The target is cysteine-rich receptor-like protein kinase 10, from Mesangiospermae.

Target sequence: MLKTKELGEAGFEEITKAESLLFDLSLLKIATENFSEVNKLGAGGFGSVYKGILPDGREIAVKRLSTGSGQGLEELKNELVLIAKLKHKNLIRLHGICLEEQEKLLVYEYVRNKSLDTILFDPSNSKLLDWVKRYKIIRGIASGLLYLHEDSRIKIIHRDLKASNILLDANMNPKISDFGIARLFGGDETQGMTSRVVGTYGYMAPEYGMHGHFSVKSDAFSFGVLVLEIMTGKSNNSFFNYDLSENLLNYVCISFQYLKYIMYIYFFILEDNHWYLL

Starting minibinder: SELDRLYDAKGDTLYIAFVYGRDRRVRRLSEELFDSVEELIASGDVTVEDVLQKFRDYADAVREYLSQ

Computed backbone of the complex, before any changes:
């Protein structure tokens, strides 16, 4: 039975409308070999992720949220409300949930090539990313982000866009993931504020990291950092970070060249994305 | 501070390019921004405030255009 107190009204309504999203805990225990360590794909801030194989042969990723934490419940609500409504080829697909006993489980499609950072920042693996693949990845992320910001029924701000939140399928198509800290805007709202800043150092827009102001602008900034990382193969938070030991004008000149480069990439991919959307 | 304002200006500029970059006028305004900032830097006697003013002029021009 679905627990209304844990999901919030909007999340509960969406799950109720799509009743086929409920998974039995016994099924997921079998699929993951009782959450065995050998099936563990990783651990994040709010839980661990396990590979599973359903009886019909489908490969899944099961995110097992931490118990007893308000953070885990908030992440569950965000994922259910946001990703269950979203259908886009460049967003990770939620298959369903399980809320049995004390477990809070999110069931996603399994994405074989893991996250972008594991490929992009490993010198031996990054050699496998030629320009065609890098461009394809940038375009796919842009398409998914535009859908979140402009094309979805509800404006959605990811707040944690980074290489480790981009999963790659077998064909190297990107999937934006990890909507646990995403925020919804309804109507004509364009900016929000939070006293609790969450996100990842080096990707956060200054207004978000310093003052808690988030918007589509803060996601656009994070995407700009990500574009530079994809183009260079380097994890480098210095693209827009100022070192106080440097001359500020020199920083301005250098960071402007990065800005110009990103803006031209945006113009180029947006022209191609227009073709995709038609 | 100048640094905070610079970060904010760059964020605004990236947002404009990401959301409105399909618009030919926005692209033209962006090229004008590039040219004007590069001319300032090449002059050799430029302050951070001079650069910030170019970003503000750009954002204002885009905002005015989009309000039509």
């Amino acid at each position: 039975m679905l627990k209304t107190k844990e999901l919030g009204e909007a999340g509960f309504e969406e799950i109720t409308k799509a009743e086929s999203l409920l998974f039995d805990l016994s099924l997921l225990k079998i699929a993951t070999e009782n959450f065995s360590e050998v099936n563990k794909l990783g651990a994040g801030g709010f839980g661990s992720v396990y590979k599973g194989i359903l009886p019909d042969g489908r490969e899944i990723a099961v995110k097992r949220l931490s118990t007893g934490s308000g953070q885990g419940l908030e992440e569950l609500k965000n994922e259910l409300v946001l990703i269950a409504k979203l259908k886009h080829k460049n967003l990770i697909r939620l298959h369903g949930i399980c809320l049995e006993e004390q477990e809070k489980l999110l069931v996603y499609e399994y994405v074989r090539n893991k996250s972008l950072d594991t490929i992009l920042f490993d010198p031996s693996n990054s050699k496998l990313l030629d320009w065609v693949k890098r461009y394809k990845i940038i375009r796919g992320i842009a398409s998914g982000l535009l859908y979140l910001h402009e094309d979805s029924r509800i404006k959605i701000i990811h707040r944690d866009l980074k290489a480790s939140n981009i999963l790659l399928d077998a064909n190297m198509n990107p999937k934006i993931s990890d909507f646990g800290i995403a925020r919804l805007f309804g109507g004509d709202e364009t900016q929000g504020m939070t006293s609790r800043v969450v996100g990842t150092y080096g990707y956060m827009a200054p207004e978000y990291g310093m003052h808690g102001h988030f918007s589509v602008k803060s996601d656009a900034f994070s995407f700009g950092v990500l574009v530079l990382e994809i183009m260079t193969g380097k994890s480098n938070n210095s693209f827009f970070n100022y070192d106080l030991s440097e001359n500020l004008l020199n920083y301005v000149c250098i960071s402007f060249q990065y800005l110009k480069y990103i803006m031209y990439i945006y113009f180029f991919i947006l022209e191609d994305n227009h073709w995709y959307l038609l | 501070s100048e640094l905070d304002r610079l970060y904010d200006a760059k964020g605004d500029t990236l947002y404009i390019a990401f959301v409105y970059g399909r618009d030919r006028r926005v692209r033209r305004l962006s090229e004008e921004l590039f040219d004007s900032v590069e001319e300032l830097i090449a002059s050799g006697d430029v302050t951070v405030e001079d650069v910030l003013q170019k970003f503000r002029d750009y954002a204002d021009a885009v905002r005015e255009y989009l309000s039509q």

Every structure here was computed, and the effects of the swaps were inferred from those predictions rather than measured.

Step 1 was K10Y+E38D. In the binder's first helix, K10 lay against the target's F240 and L259 and hydrogen-bonded to Y251 and S255. In its second helix, E38 formed a salt bridge with the target's K260. (All residues numbered above 68 are the target's.) With these swaps, the complex was predicted to form far more readily, and both were kept. Y10 retained the packing and the bond to S255, while D38 preserved the salt bridge. An aromatic ring probably suited this greasy spot better than a charged lysine, though neither swap was tried alone.

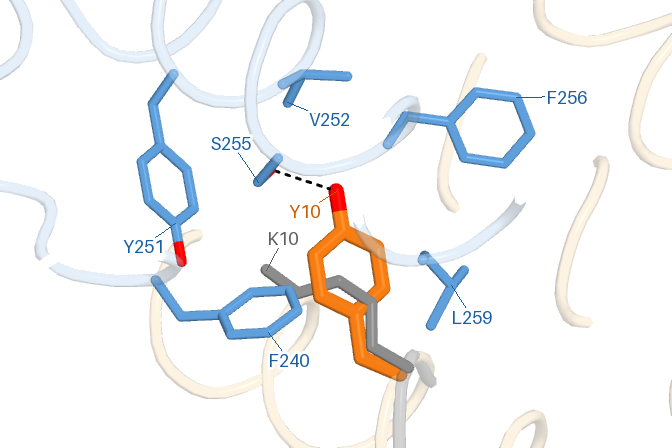
K10Y near the target's F240, S255 and L259, with the old side chain gray, the new one orange and target residues blue. These views use one predicted model apiece and draw its polar contacts as dashes; the discussion ignores those that don't recur across predictions.

Step 2 was L6I+D12E+F18L+L33F. L6 touched Y251 and V252, D12 paired with K217, F18 sat among A142, L145, L146, A220, F223 and Y266, and L33 only grazed F256. This variant was predicted to bind tighter than the best design so far, and all four swaps were carried forward. I6 rested on L248 and V252, E12 touched K217 without a salt bridge, L18 stayed in the same hydrophobic pocket, and F33 settled against F256. The binder's D4 also gained a hydrogen bond to H211. The new ring-to-ring contact may have helped, but the credit could not be divided.

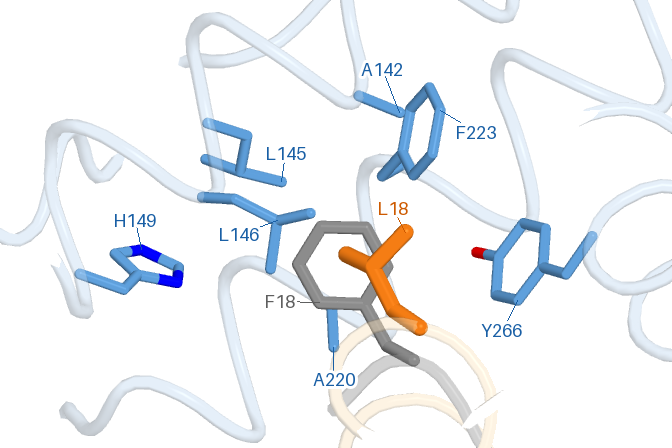
F18L among the target's A142, L146, F223 and Y266.

Step 3 was E12Q+V19P+R22K+I41L. E12 touched K217, V19 met L146 and E150, the loop residue R22 lay on L270 and paired with D272, and I41 touched C253. The set was a large loss for predicted binding and was dropped. The model could not place the binder with confidence. Proline was the likeliest culprit, since it lacks the backbone hydrogen that a helix uses to hold itself together.

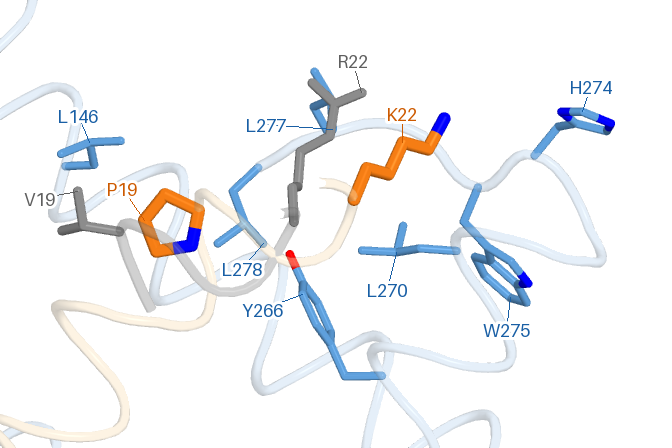
R22K and V19P near the target's L146, Y266 and L270.

Step 4 was L3N+Y7L+Y10F+L18R, all in the first helix. L3 touched Y242, L248 and Y251, while Y7 packed against P206, F221 and Y251 and hydrogen-bonded to Y251. Y10 bonded to S255 amid F221, F240 and L259, and L18 occupied the pocket by F223. The complex was expected to form far less readily, and no reliable arrangement emerged. The swaps removed both tyrosine hydroxyls and put polar or charged groups at two oily sites, any of which could have hurt.

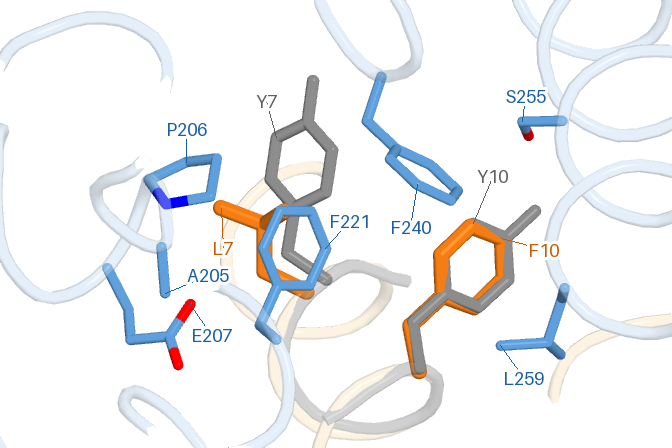
Y10F and Y7L, laid onto the earlier pose, near the target's P206, F221, F240 and S255.

Step 5 was E2I+R22L+F34P+D38E. E2 touched L248, R22 met L270 and D272, F34 lay across K260, M263 and Y264, and D38 paired with K260. Against the best design so far, the variant was predicted to bind far more weakly. Its position on the target was uncertain. F34P was the natural suspect, as it traded a broad contact for a helix breaker in the middle of the second helix.

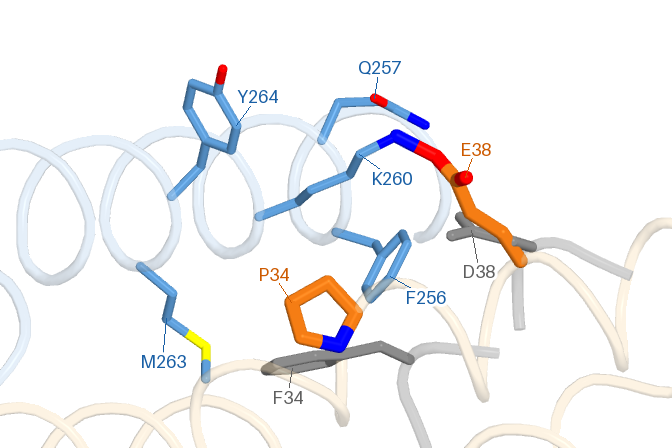
F34P and D38E near the target's K260, M263 and Y264.

Step 6 was R22L+R27K. R22 had its contacts with L270 and D272, while R27, in the second helix, lay on F267, hydrogen-bonded to its backbone and paired with E271. The pair was roughly binding-neutral in the prediction and was not adopted. L22 still touched L270 but could not pair with D272. K27 kept the packing and the salt bridge without the backbone bond, and the binder's F34 picked up F267. The lost polar contacts apparently added little, or the new packing made up for them.

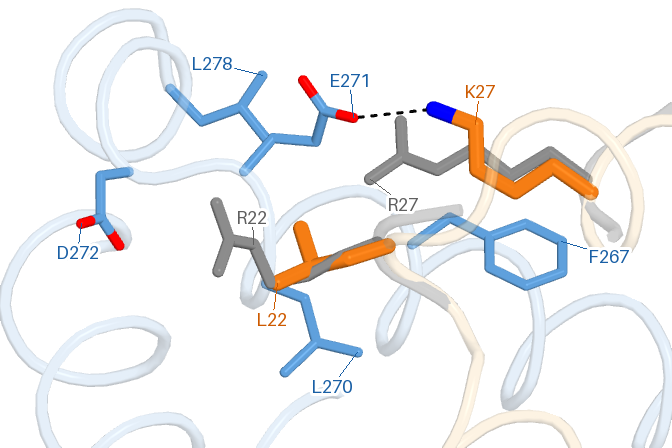
R27K and R22L beside the target's F267, L270, E271 and D272.

Step 7 was R22K+D38T, at the residues that formed salt bridges with D272 and K260. The complex was predicted to form about as readily as before, so the best design so far stayed. K22 touched only L270, T38 merely brushed F256 and K260, and the binder's D4 lost its bond to H211. Both salt bridges seemed dispensable, perhaps because water competes well for such charges.

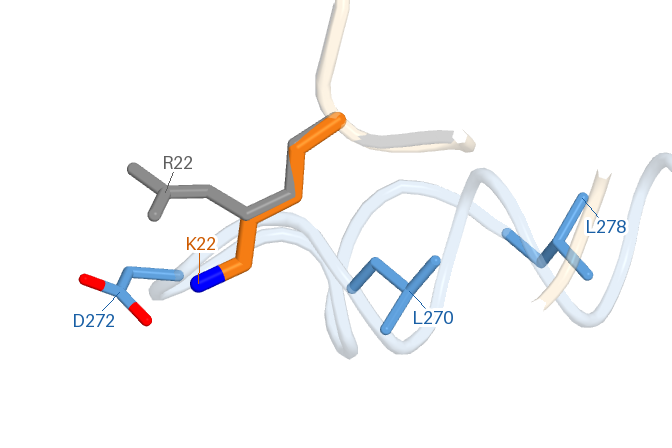
R22K near the target's L270 and D272.

Step 8 was Y7N+G21R. Y7 lay against P206, F221 and its hydrogen-bond partner Y251, while G21, in the loop after the first helix, hardly reached F267 and L270. The modelled variant bound far more weakly than the best design so far. N7 still bonded to Y251 but lost the ring's packing, and R21 only skimmed L270 and E271. The binder also lost the contacts of V19 with L146, R22 with L270 and R27 with E271. Both the missing ring and a disturbed loop could have contributed.

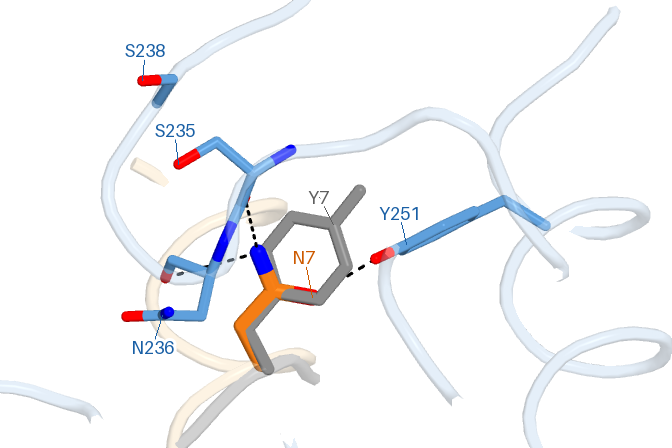
Y7N, with the old binder laid onto the new pose, near the target's S235, N236, S238 and Y251.

Step 9 was G21F+R24S. G21 sat at the fringe of F267 and L270, and R24, in the second helix, had no consistent partner on the target. Together the swaps were a large predicted loss for binding, with no dependable placement of the binder. The contacts did not explain this. Glycine allows backbone angles that other residues resist, so the turn may have needed it.

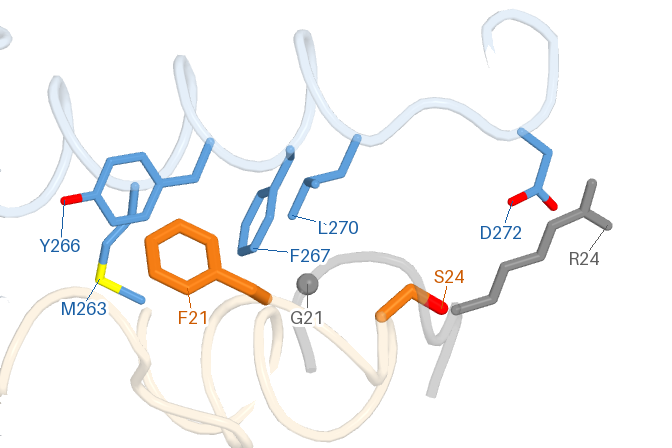
G21F and R24S, laid onto the earlier pose, near the target's F267, L270 and D272.

Step 10 was F34W+Y58F. F34 covered K260, M263 and Y264, and Y58, in the third helix, just reached M263. The model had this complex forming far less readily and could not settle on its geometry. Tryptophan may have been too bulky for the site, although the missing hydroxyl at 58 could also have mattered.

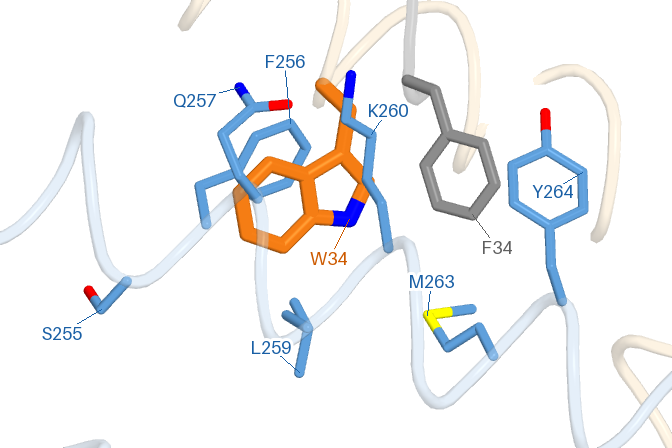
F34W, laid onto the earlier pose, near the target's K260, M263 and Y264.

Step 11 was Y7F+T13I+Y15F+L18R. Y7 bonded to Y251 and T13 touched M263. Y15 bonded to E150 while resting on V216 and A220, and L18 sat among A142, L146, F223 and Y266. The variant was predicted to bind far more weakly than the best design so far, and no convincing complex came out. As in step 4, arginine at 18 would have brought a charge into a hydrophobic pocket, and the phenylalanines could not replace the tyrosines' hydrogen bonds.

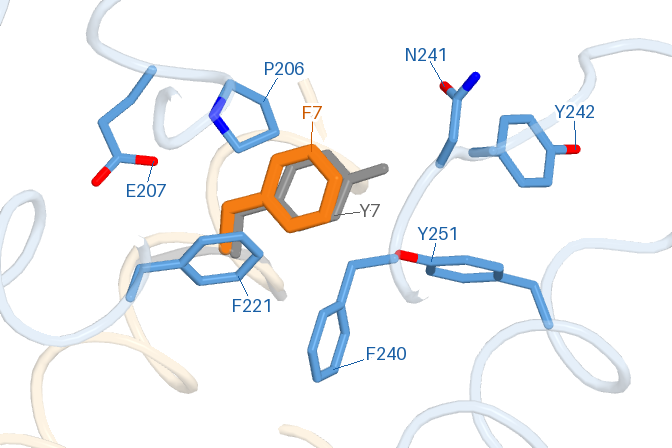
Y7F, laid onto the earlier pose, near the target's P206, F221 and Y251.

Step 12 was Y10N+R27G. Y10 packed against F221, F240 and L259 and bonded to S255, while R27 engaged F267 and E271. This was a large loss for computed binding, and the binder's placement became unclear. Asparagine was probably too short and polar for the tyrosine's site, and glycine both removed a side chain and risked loosening the second helix.

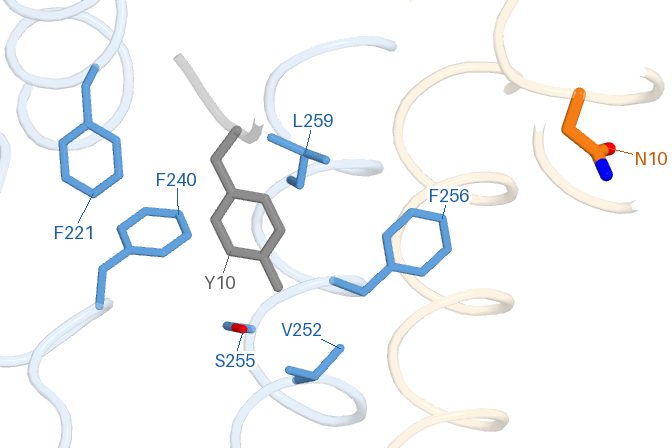
Y10N, laid onto the earlier pose, near the target's F221, F240, S255 and L259.

Step 13 was E2Q+Y10H+E12P+F55L. E2 touched L248, Y10 filled the site by F240, E12 met K217, and F55, in the third helix, lay on F256 and L259. The complex was predicted to form far less readily, with no trustworthy structure. A proline inside the main binding helix could have been enough, so this said little about the smaller residues at 10 and 55.

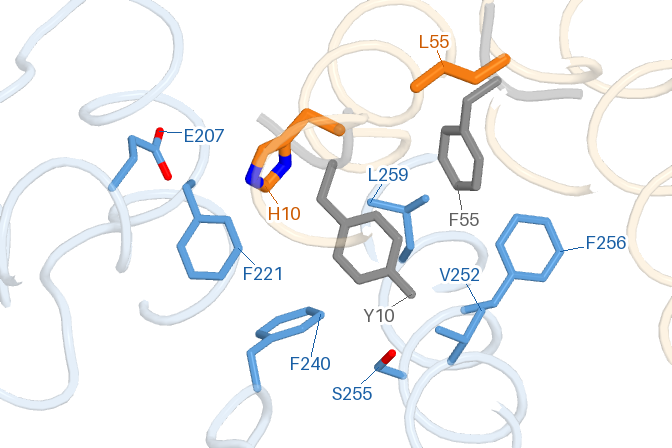
Y10H and F55L, laid onto the earlier pose, near the target's F240, S255, F256 and L259.

Step 14 was I6L+Y7L+D38E+F55Q. I6 touched L248 and V252, Y7 met P206, F221 and Y251, D38 paired with K260, and F55 covered F256 and L259. Compared with the best design so far, the variant was expected to bind far more weakly. The model found no clear way to seat it. I6L and D38E only restored starting residues, so losing the rings at 7 and 55 was the likelier cause.

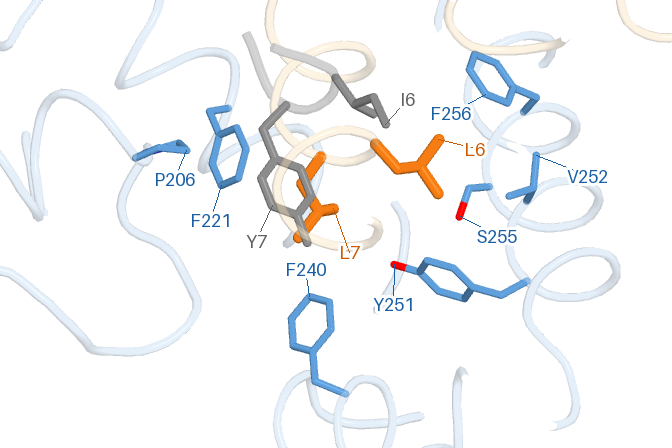
Y7L and I6L near the target's P206, F221, Y251 and V252.

Step 15 was Y7N+V48A. Y7 sat against P206, F221 and Y251, and V48, in the third helix, touched L248 and L249. The pair was a large loss for predicted binding. The binder shifted on the target, with N7 keeping only the bond to Y251 and A48 reaching only L248. Some packing appeared elsewhere, but the binder's D4 and D8 lost their links to H211 and K217. As in step 8, a hydrogen bond alone seemed a poor substitute for the tyrosine.

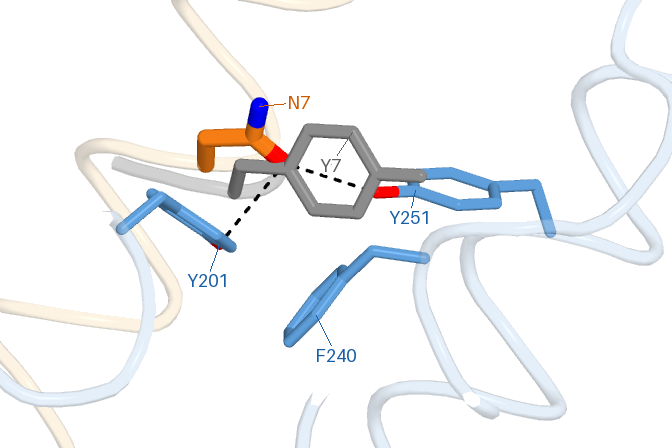
Y7N, with the old binder laid onto the new pose, near the target's Y201, F240 and Y251.

Step 16 was L14F+F33Y. L14 nestled among A220, L259, I262 and Y266, and F33 lay on F256. The complex was predicted to form less readily, a plain but more moderate drop. F14 additionally reached F221, G224 and M263, and Y33 stayed on F256, but the binder's I6 lost L248, F55 lost F256 and D4 lost H211. The larger residue at 14 may have pushed other parts of the binder away, though the new hydroxyl at 33 could not be ruled out.

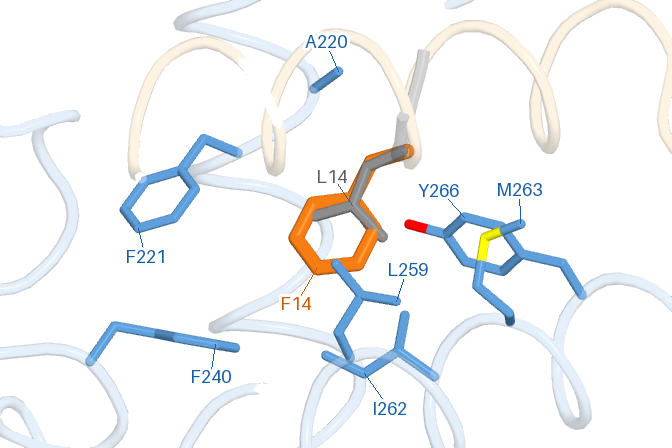
L14F among the target's A220, F221, L259, I262 and Y266.

Step 17 was V51A+F55M, both in the third helix. V51 touched V252, and F55 rested on F256 and L259. The variant was predicted to bind far more weakly than the best design so far, and its position could not be pinned down. Trimming both side chains probably weakened this hydrophobic patch, and perhaps the binder's own core.

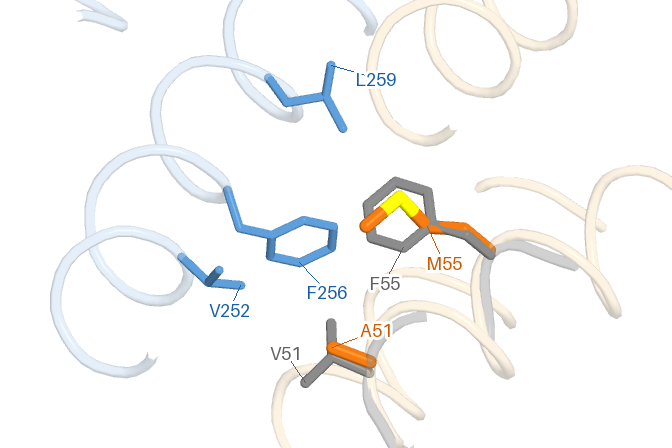
F55M and V51A, laid onto the earlier pose, near the target's V252, F256 and L259.

The best design overall came from step 2 and carried L6I+K10Y+D12E+F18L+L33F+E38D. Its interface was modelled with confidence, and it was predicted to bind far better than the start.

Final sequence: SELDRIYDAYGETLYIALVYGRDRRVRRLSEEFFDSVDELIASGDVTVEDVLQKFRDYADAVREYLSQ

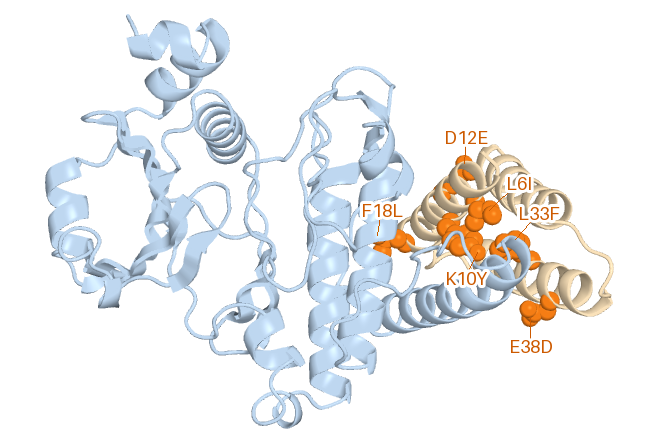
The final complex, with the target pale blue, the binder pale orange and the side chains that differ from the start as orange spheres.

Although no swap was tested alone, the predictions favored a broad hydrophobic face centered on the binder's first helix. They favored tyrosines at 7 and 10, which combined packing near the target's F221 with hydrogen bonds to Y251 and S255, along with leucine at 14 and a nonpolar residue at 18 in the pocket by F223. On the other helices, they favored phenylalanine at 33 and 55 against the target's F256 and at 34 against M263 and Y264, with valines at 48 and 51.

The salt bridges from binder positions 22 and 38 looked optional, and lysine was tolerated at 27. The predictions argued against prolines in the helices, a charge at 18, replacing the loop glycine at 21, extra bulk at 14 or 34, and giving up the aromatic rings at 7, 10 or 55.